The target was a CsbD-like domain-containing protein from Herbaspirillum, possibly a single domain of it. Its binding site was a helical stretch where hydrophobic side chains lie among charged and polar ones.

Target sequence: MNKDQLAGNLKIALGRLHENLAKVSGDQSRRRHALQLQEAGEVQRTIGNAREIIKDSIKHAAKQHMSA

Starting minibinder, 82 residues: SIKRKIKRLLRKLLRKLRAKGLPNFYKGLMEFVKAVRKKGVTKKDAKGLIVLLEFFRKKLKDKSIRRVINEAIRLAKKVAAS

This is the structural model for those sequences.
């Protein structure tokens, strides 16, 4: 798991916690901010996933080119 | 070239994300674009870009934004398959 995947997952988890607390208290502003944090985490995790795809493709190409 | 068209579409998408007040998606796409190699969108970059754009399409329902995303995915798939 790269740094973007980890940070993204942490933001999602923290956002879910804050969303639950805001839901119990009825604070719609805090709920909106918690959902925004989850969104930011999902985007960041997806960037991390895209970077893993690029990294894996480079590793496979490098293995094939080492015989050259 | 197809890679130059992809870059144009990504810049257009950035402008639309900013205009629609979608800072999380704007920042994420900007970070990805910065990481892409200066000379253009490689085959490997296109594969990663497809993953990112499919996620954006899933979350973003604005018709104008989705039209740009769909065209970018179409071109990125061509680069990835080449």
């Amino acid at each position: 798991m790269n740094k973007d995947q980890l940070a993204g997952n942490l933001k999602i988890a923290l956002g879910r916690l804050h969303e639950n607390l805001a839901k119990v208290s009825g604070d719609q502003s805090r709920r909106r901010h918690a959902l925004q944090l989850q969104e930011a985490g999902e985007v960041q995790r997806t960037i991390g996933n895209a970077r893993e795809i690029i990294k894996d493709s480079i590793k496979h190409a490098a293995k094939q080119h080492m015989s050259a | 070239s197809i890679k130059r068209k992809i870059k144009r579409l990504l810049r257009k998408l950035l402008r639309k994300l900013r205009a629609k007040g979608l800072p999380n998606f704007y920042k994420g796409l900007m970070e990805f674009v910065k990481a892409v190699r200066k000379k253009g969108v490689t085959k490997k970059d296109a594969k990663g870009l497809i993953v990112l754009l499919e996620f954006f399409r899933k979350k973003l329902k604005d018709k104008s934004i989705r039209r740009v995303i769909n065209e970018a995915i179409r071109l990125a798939k061509k680069v990835a398959a080449s």

The binder's second and third helices lay along the target from Q36 to I58. All structures and binding effects here were computed, and none was measured experimentally. Each mutant was made from, and compared with, the best design so far, called the baseline. Residues belong to the binder unless marked as the target's.

## A35D

A35, in helix 2, had no lasting contact with the target. Aspartate there increased predicted affinity. D35 formed a salt bridge with target R51, the likely source of the gain, and was carried forward.

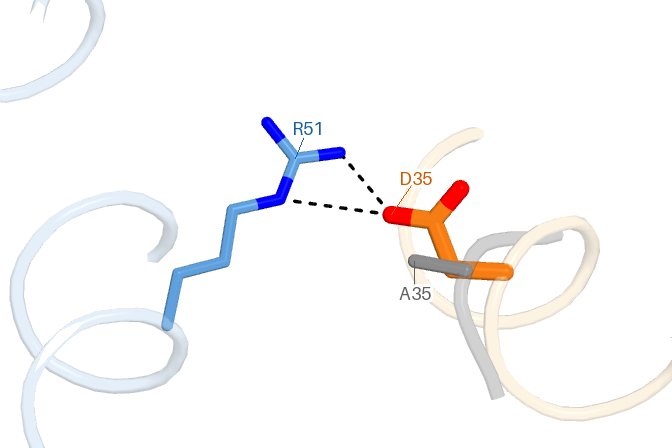
A35D beside target R51, with the old side chain gray, the new one orange and the target blue. In every panel, a dashed line is a polar contact in that particular model; the text goes by what most predictions agree on, which may be fewer bonds.

## F25W

F25 in helix 2, which rested on target E39 and V43, became tryptophan. Predicted affinity decreased. W25 kept both contacts and also reached target Q36 and A40, so lost contact was not the explanation; perhaps the larger ring fitted less comfortably.

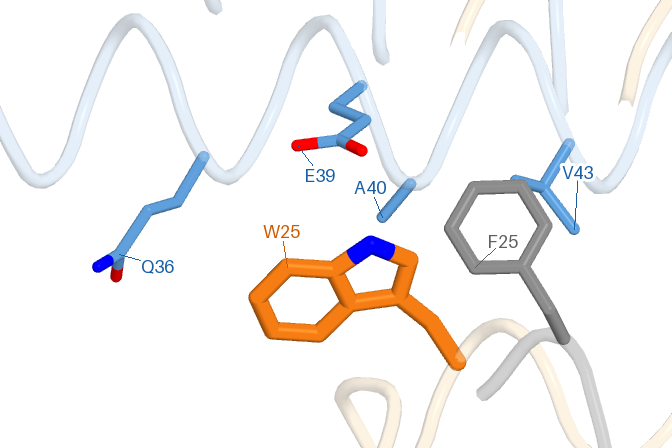
F25W with target Q36, E39, A40 and V43, the old binder laid onto the new pose.

## G28W/V51H/F55S

Before these substitutions, G28 in helix 2 grazed target V43 and I47, while in helix 3 V51 met target I53 and F55 covered target E42, V43 and T46. The mutant was far less likely to bind, by the model, and could not be placed reliably. Crowding at position 28 or lost hydrophobic packing may have contributed.

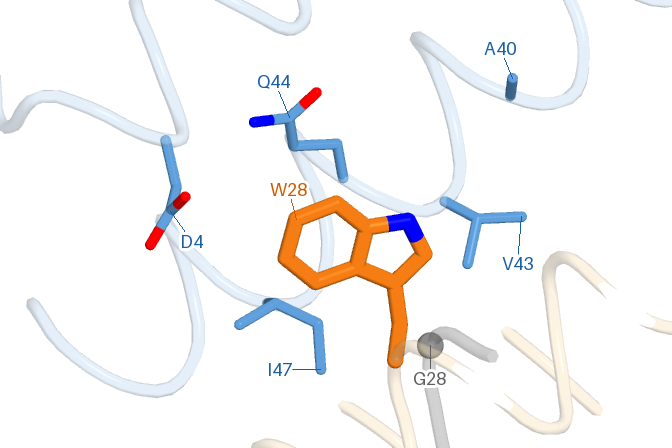
G28W with target D4, A40, V43, Q44 and I47.

## F25I/F32A/D45L

This mutant changed F25, which lay on target E39 and V43, along with F32 and D45, which brushed target A50 and I54 respectively. Predicted affinity decreased sharply, and no dependable binding arrangement emerged. Removing two aromatic rings from helix 2 is a plausible cause, though the effects were not separated.

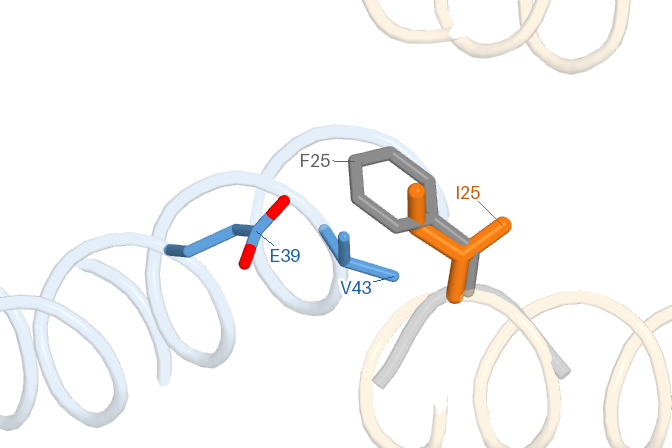
F25I with target E39 and V43.

## G48M

Methionine replaced G48, where helix 3 skimmed target A50, I53 and I54. The model rated binding far less likely and gave no trustworthy complex. Glycine, having no side chain, probably let the helices approach closely in a way that methionine disturbed.

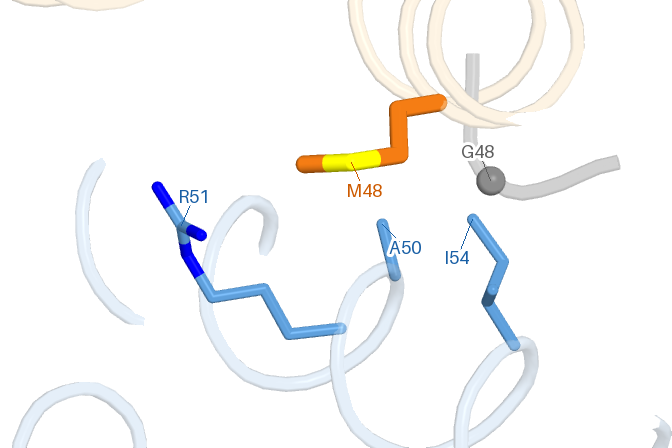
G48M with target A50, R51 and I54.

## N24Y/F25E/D35Y

These substitutions all fell in helix 2. N24 had hydrogen-bonded to target Q36 and E39, F25 had lain against target E39 and V43, and D35 had paired with target R51. A large decrease in predicted affinity followed, with the binder's position uncertain. The salt bridge's acid was gone, and E25 may have repelled target E39.

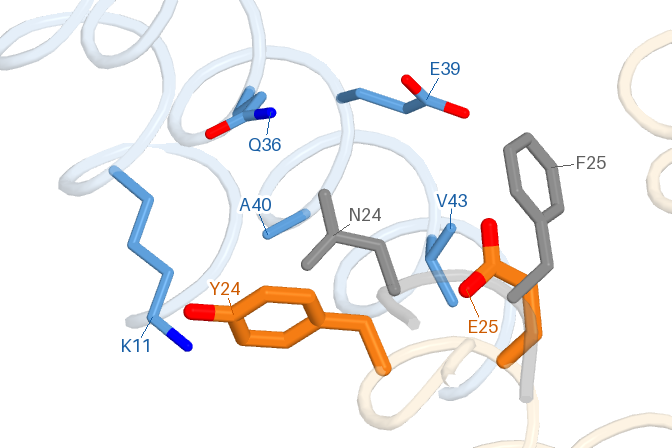
N24Y and F25E with target K11, Q36, E39, A40 and V43.

## F55D

Aspartate replaced the F55 ring that covered target E42, V43 and T46. Predicted affinity was about the same, and the baseline stayed. D55 hydrogen-bonded to target T46, while L52 gained contact with target I47, and F56 with target V43 and T46. These gains may have offset losing both the ring and K59's salt bridge to target E42.

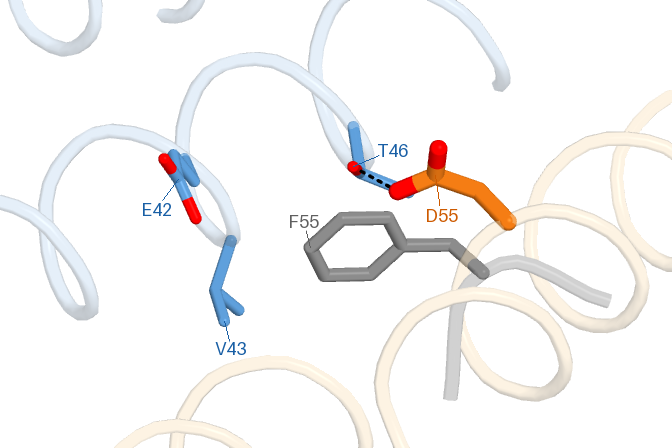
F55D with target E42, V43 and T46.

## D35N

D35, the partner of target R51, became its neutral counterpart, asparagine. This decreased predicted affinity. N35 only grazed the arginine, and K44 lost contact with target I58. As the two side chains are similar in size, the negative charge was probably what mattered.

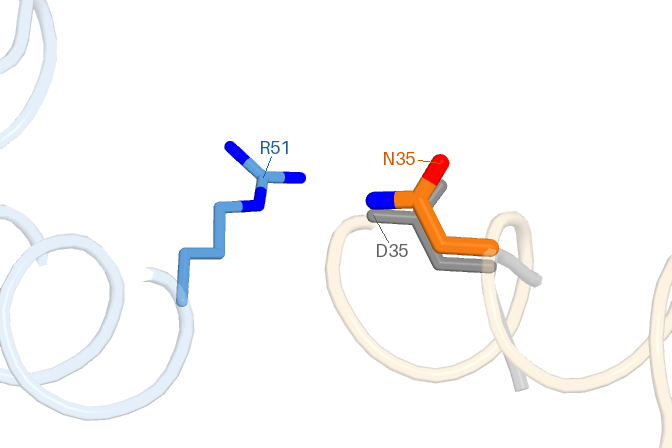
D35N with target R51.

## N24S

Serine replaced N24, which hydrogen-bonded to target Q36, including its backbone, and to target E39. By the model, binding became less likely. S24 still sat against target A40 but made none of those bonds, presumably because it was too short.

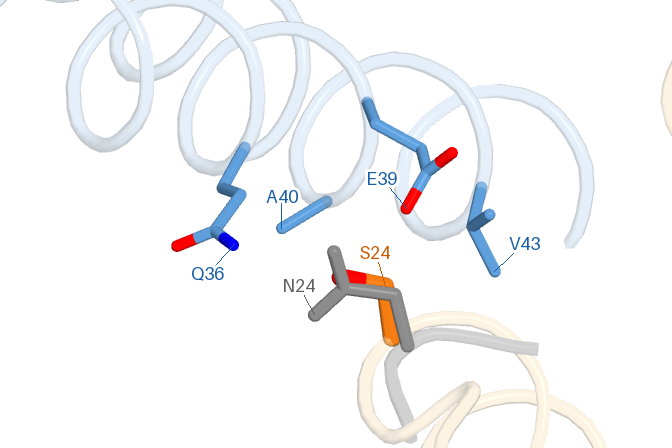
N24S with target Q36, E39, A40 and V43.

## F25E/L52F/K59Y

In the baseline, F25 touched target E39 and V43, L52 leaned on target T46, and K59 paired with target E42. With all three replaced, predicted affinity decreased greatly and the complex was poorly defined. An acid near target E39 and the loss of lysine's charge could both have hurt.

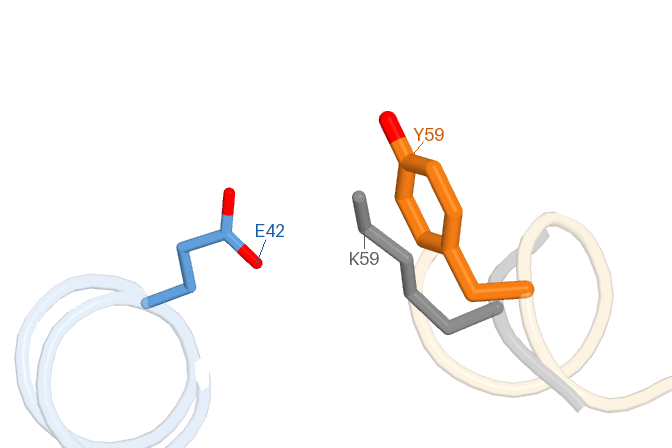
K59Y with target E42, the mutant laid onto the earlier design's pose.

## D35K

Lysine reversed the charge of D35, which formed a salt bridge with target R51. The mutant was less likely to bind, by the model. K35 found no stable partner, consistent with the arginine favoring an acid opposite it.

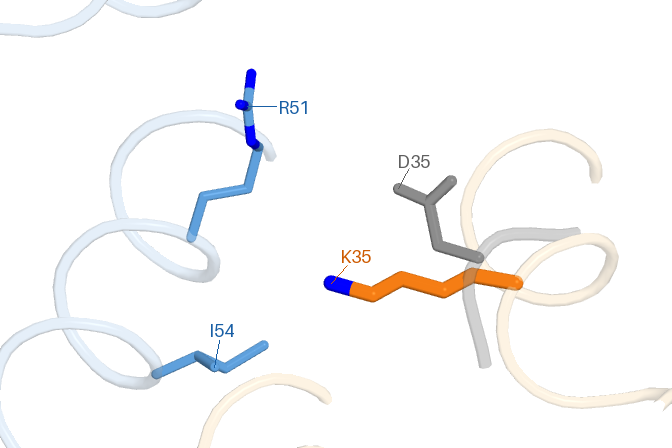
D35K with target R51 and I54.

## N24M/L52P/F55D

Here N24 had bonded to target Q36 and E39, and both L52 and F55 had contacted target T46. Predicted affinity decreased steeply, leaving no clear docking position. F55D alone had been tolerated, which points toward methionine's inability to replace the hydrogen bonds, proline's disruption of helix 3, or the combination.

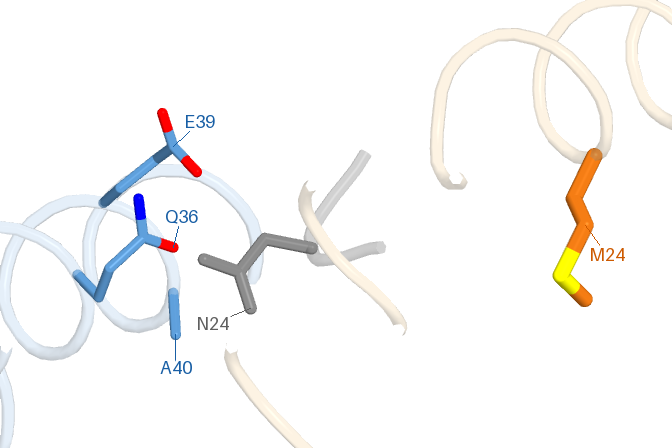
N24M with target Q36, E39 and A40, the mutant laid onto the earlier design's pose.

## E31Q/G48F/F55Y

E31 in helix 2 had paired with target R51 while lying near the like-charged target D4. G48 had skimmed target A50, I53 and I54, and F55 had covered target E42, V43 and T46. The model made this mutant far less likely to bind and could not settle its placement. Bulk at position 48 is a suspect, given G48M, but was not isolated here.

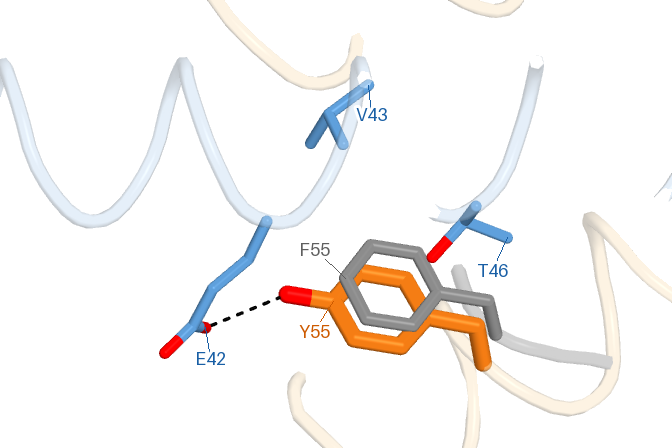
F55Y with target E42, V43 and T46.

## D45V

D45 in helix 3, in only glancing contact with target I54, became valine. Predicted affinity increased greatly. V45 packed against that isoleucine, and K39 now did too. A branched hydrophobic side chain probably suited this nonpolar surface better than a carboxylate. D45V joined A35D in the baseline.

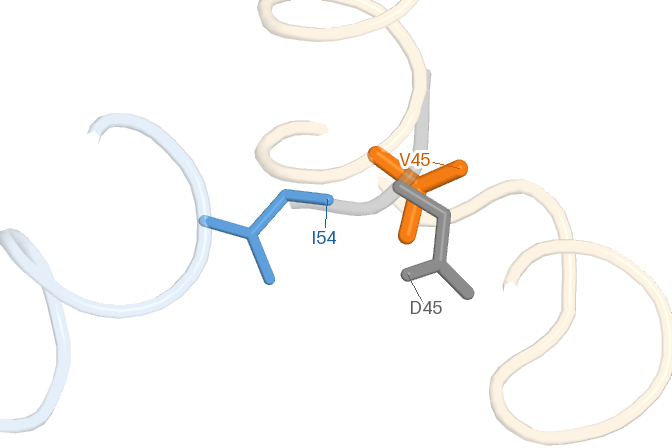
D45V with target I54.

## F32M/K44A/F56Y

In the new baseline, F32 rested on target A50 and I54, K44 met target S57, and F56 brushed target V43. Replacing them together increased predicted affinity, and all three substitutions were kept.

A44 lay against target I54, whereas M32 and Y56 made only light contacts. E31 gained a salt bridge to target R51 and no longer sat near target D4, and V51 reached target A50. The binder may have seated better overall, but no single substitution can be credited.

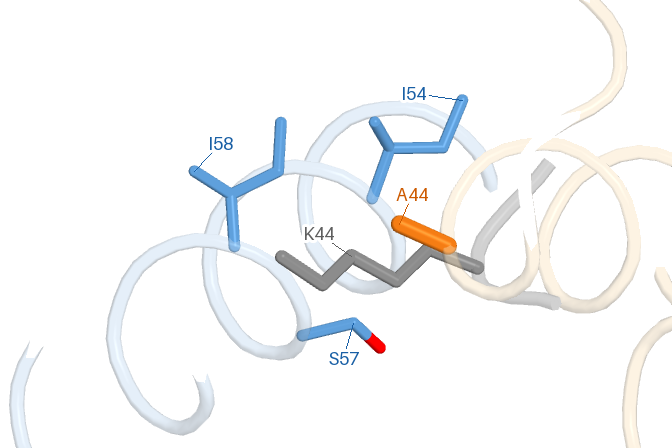
K44A with target I54, S57 and I58.

## K47A

Alanine replaced K47 of helix 3, which only just reached target I53 and S57. There was a large decrease in predicted affinity. A47 made no persistent contact, and the binder docked differently. The lysine's faint contacts do not explain so large an effect.

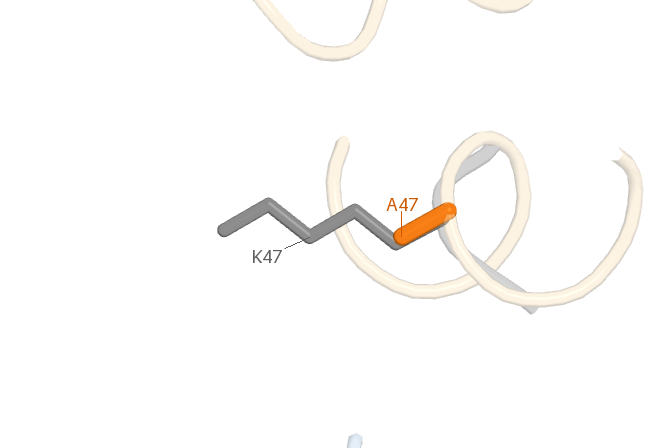
K47A, the old binder laid onto the new pose, with no target residue close enough to draw.

## K39W

K39 in helix 2, lying against target I54, became tryptophan. Predicted affinity hardly moved, and the substitution was not kept. W39 contacted target I54 while V45 ceased to, so one contact may simply have replaced another.

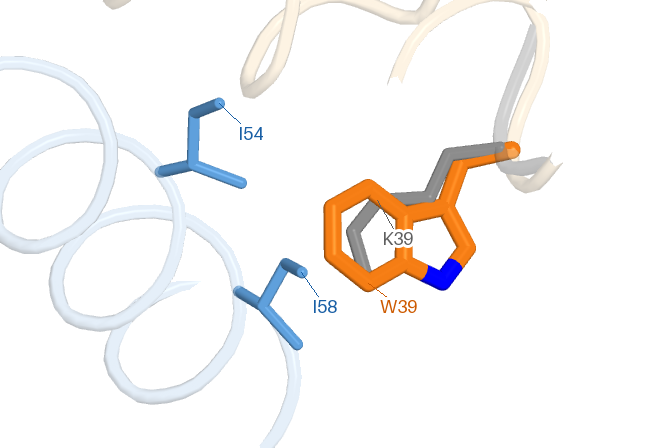
K39W with target I54 and I58.

## K39F/G48M/L52Q

K39 had rested on target I54, G48 had grazed target A50, I53 and I54, and L52 had leaned on target T46. Binding was far less likely for this mutant, by the model.

F39 touched target I54 and I58, M48 pressed on target A50 and I54, and Q52 hydrogen-bonded to target T46. However, A44 lost target I54 and V51 lost target A50. Methionine may have wedged the helices apart, in keeping with its result alone.

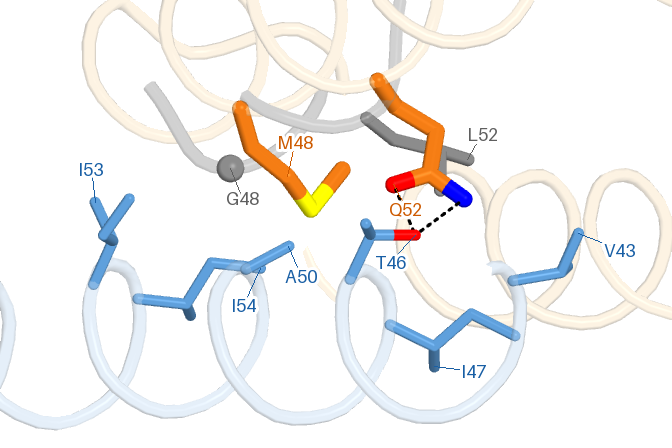
L52Q and G48M with target V43, T46, I47, A50, I53 and I54.

## N70A

N70, in helix 4 and without regular target contact, became alanine. Predicted affinity was essentially unchanged, so the baseline stood. A70 also stayed off the target, probably explaining the tolerance, although V45 lost its contact with target I54.

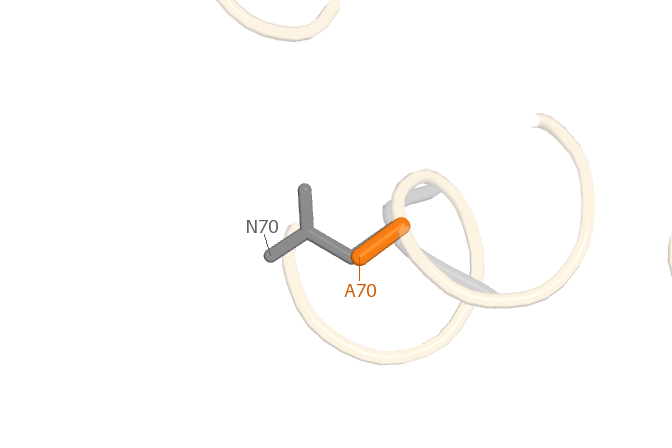
N70A, with no target residue close enough to draw.

## The best design and what the target wants

The best design carried F32M/A35D/K44A/D45V/F56Y. Its predicted affinity was far above that of the start, and its interface was modelled with confidence.

Final sequence: SIKRKIKRLLRKLLRKLRAKGLPNFYKGLMEMVKDVRKKGVTKAVAKGLIVLLEFYRKKLKDKSIRRVINEAIRLAKKVAAS

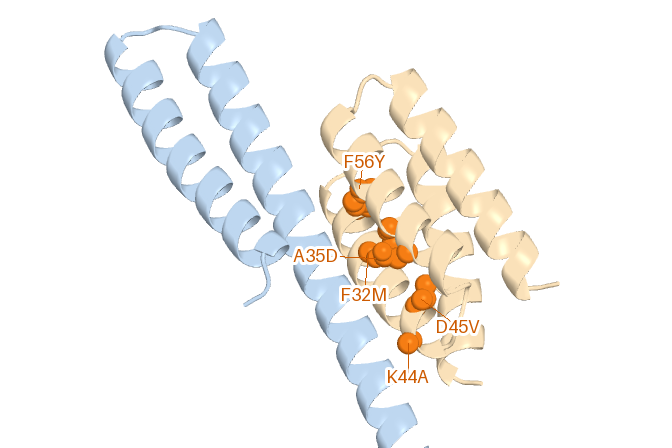
The final complex, target pale blue and binder pale orange, with side chains that differ from the start as orange spheres.

On helix 2, the predictions favored asparagine at 24 for hydrogen bonds to target Q36 and E39, and phenylalanine over tryptophan at 25, against target E39 and V43. They favored an acid at 35, which joined E31 in pairing with target R51. Around target I54 they preferred nonpolar contact, above all valine in place of aspartate at 45, with A44 and K39 alongside.

On helix 3, V51 covered target A50 and I53, L52 and F55 met target T46, and K59 paired with target E42, although aspartate was tolerated at 55. The predictions favored keeping G48 and, for less clear reasons, K47. They argued against bulk at 48, a shorter side chain at 24, and a neutral or positive one at 35.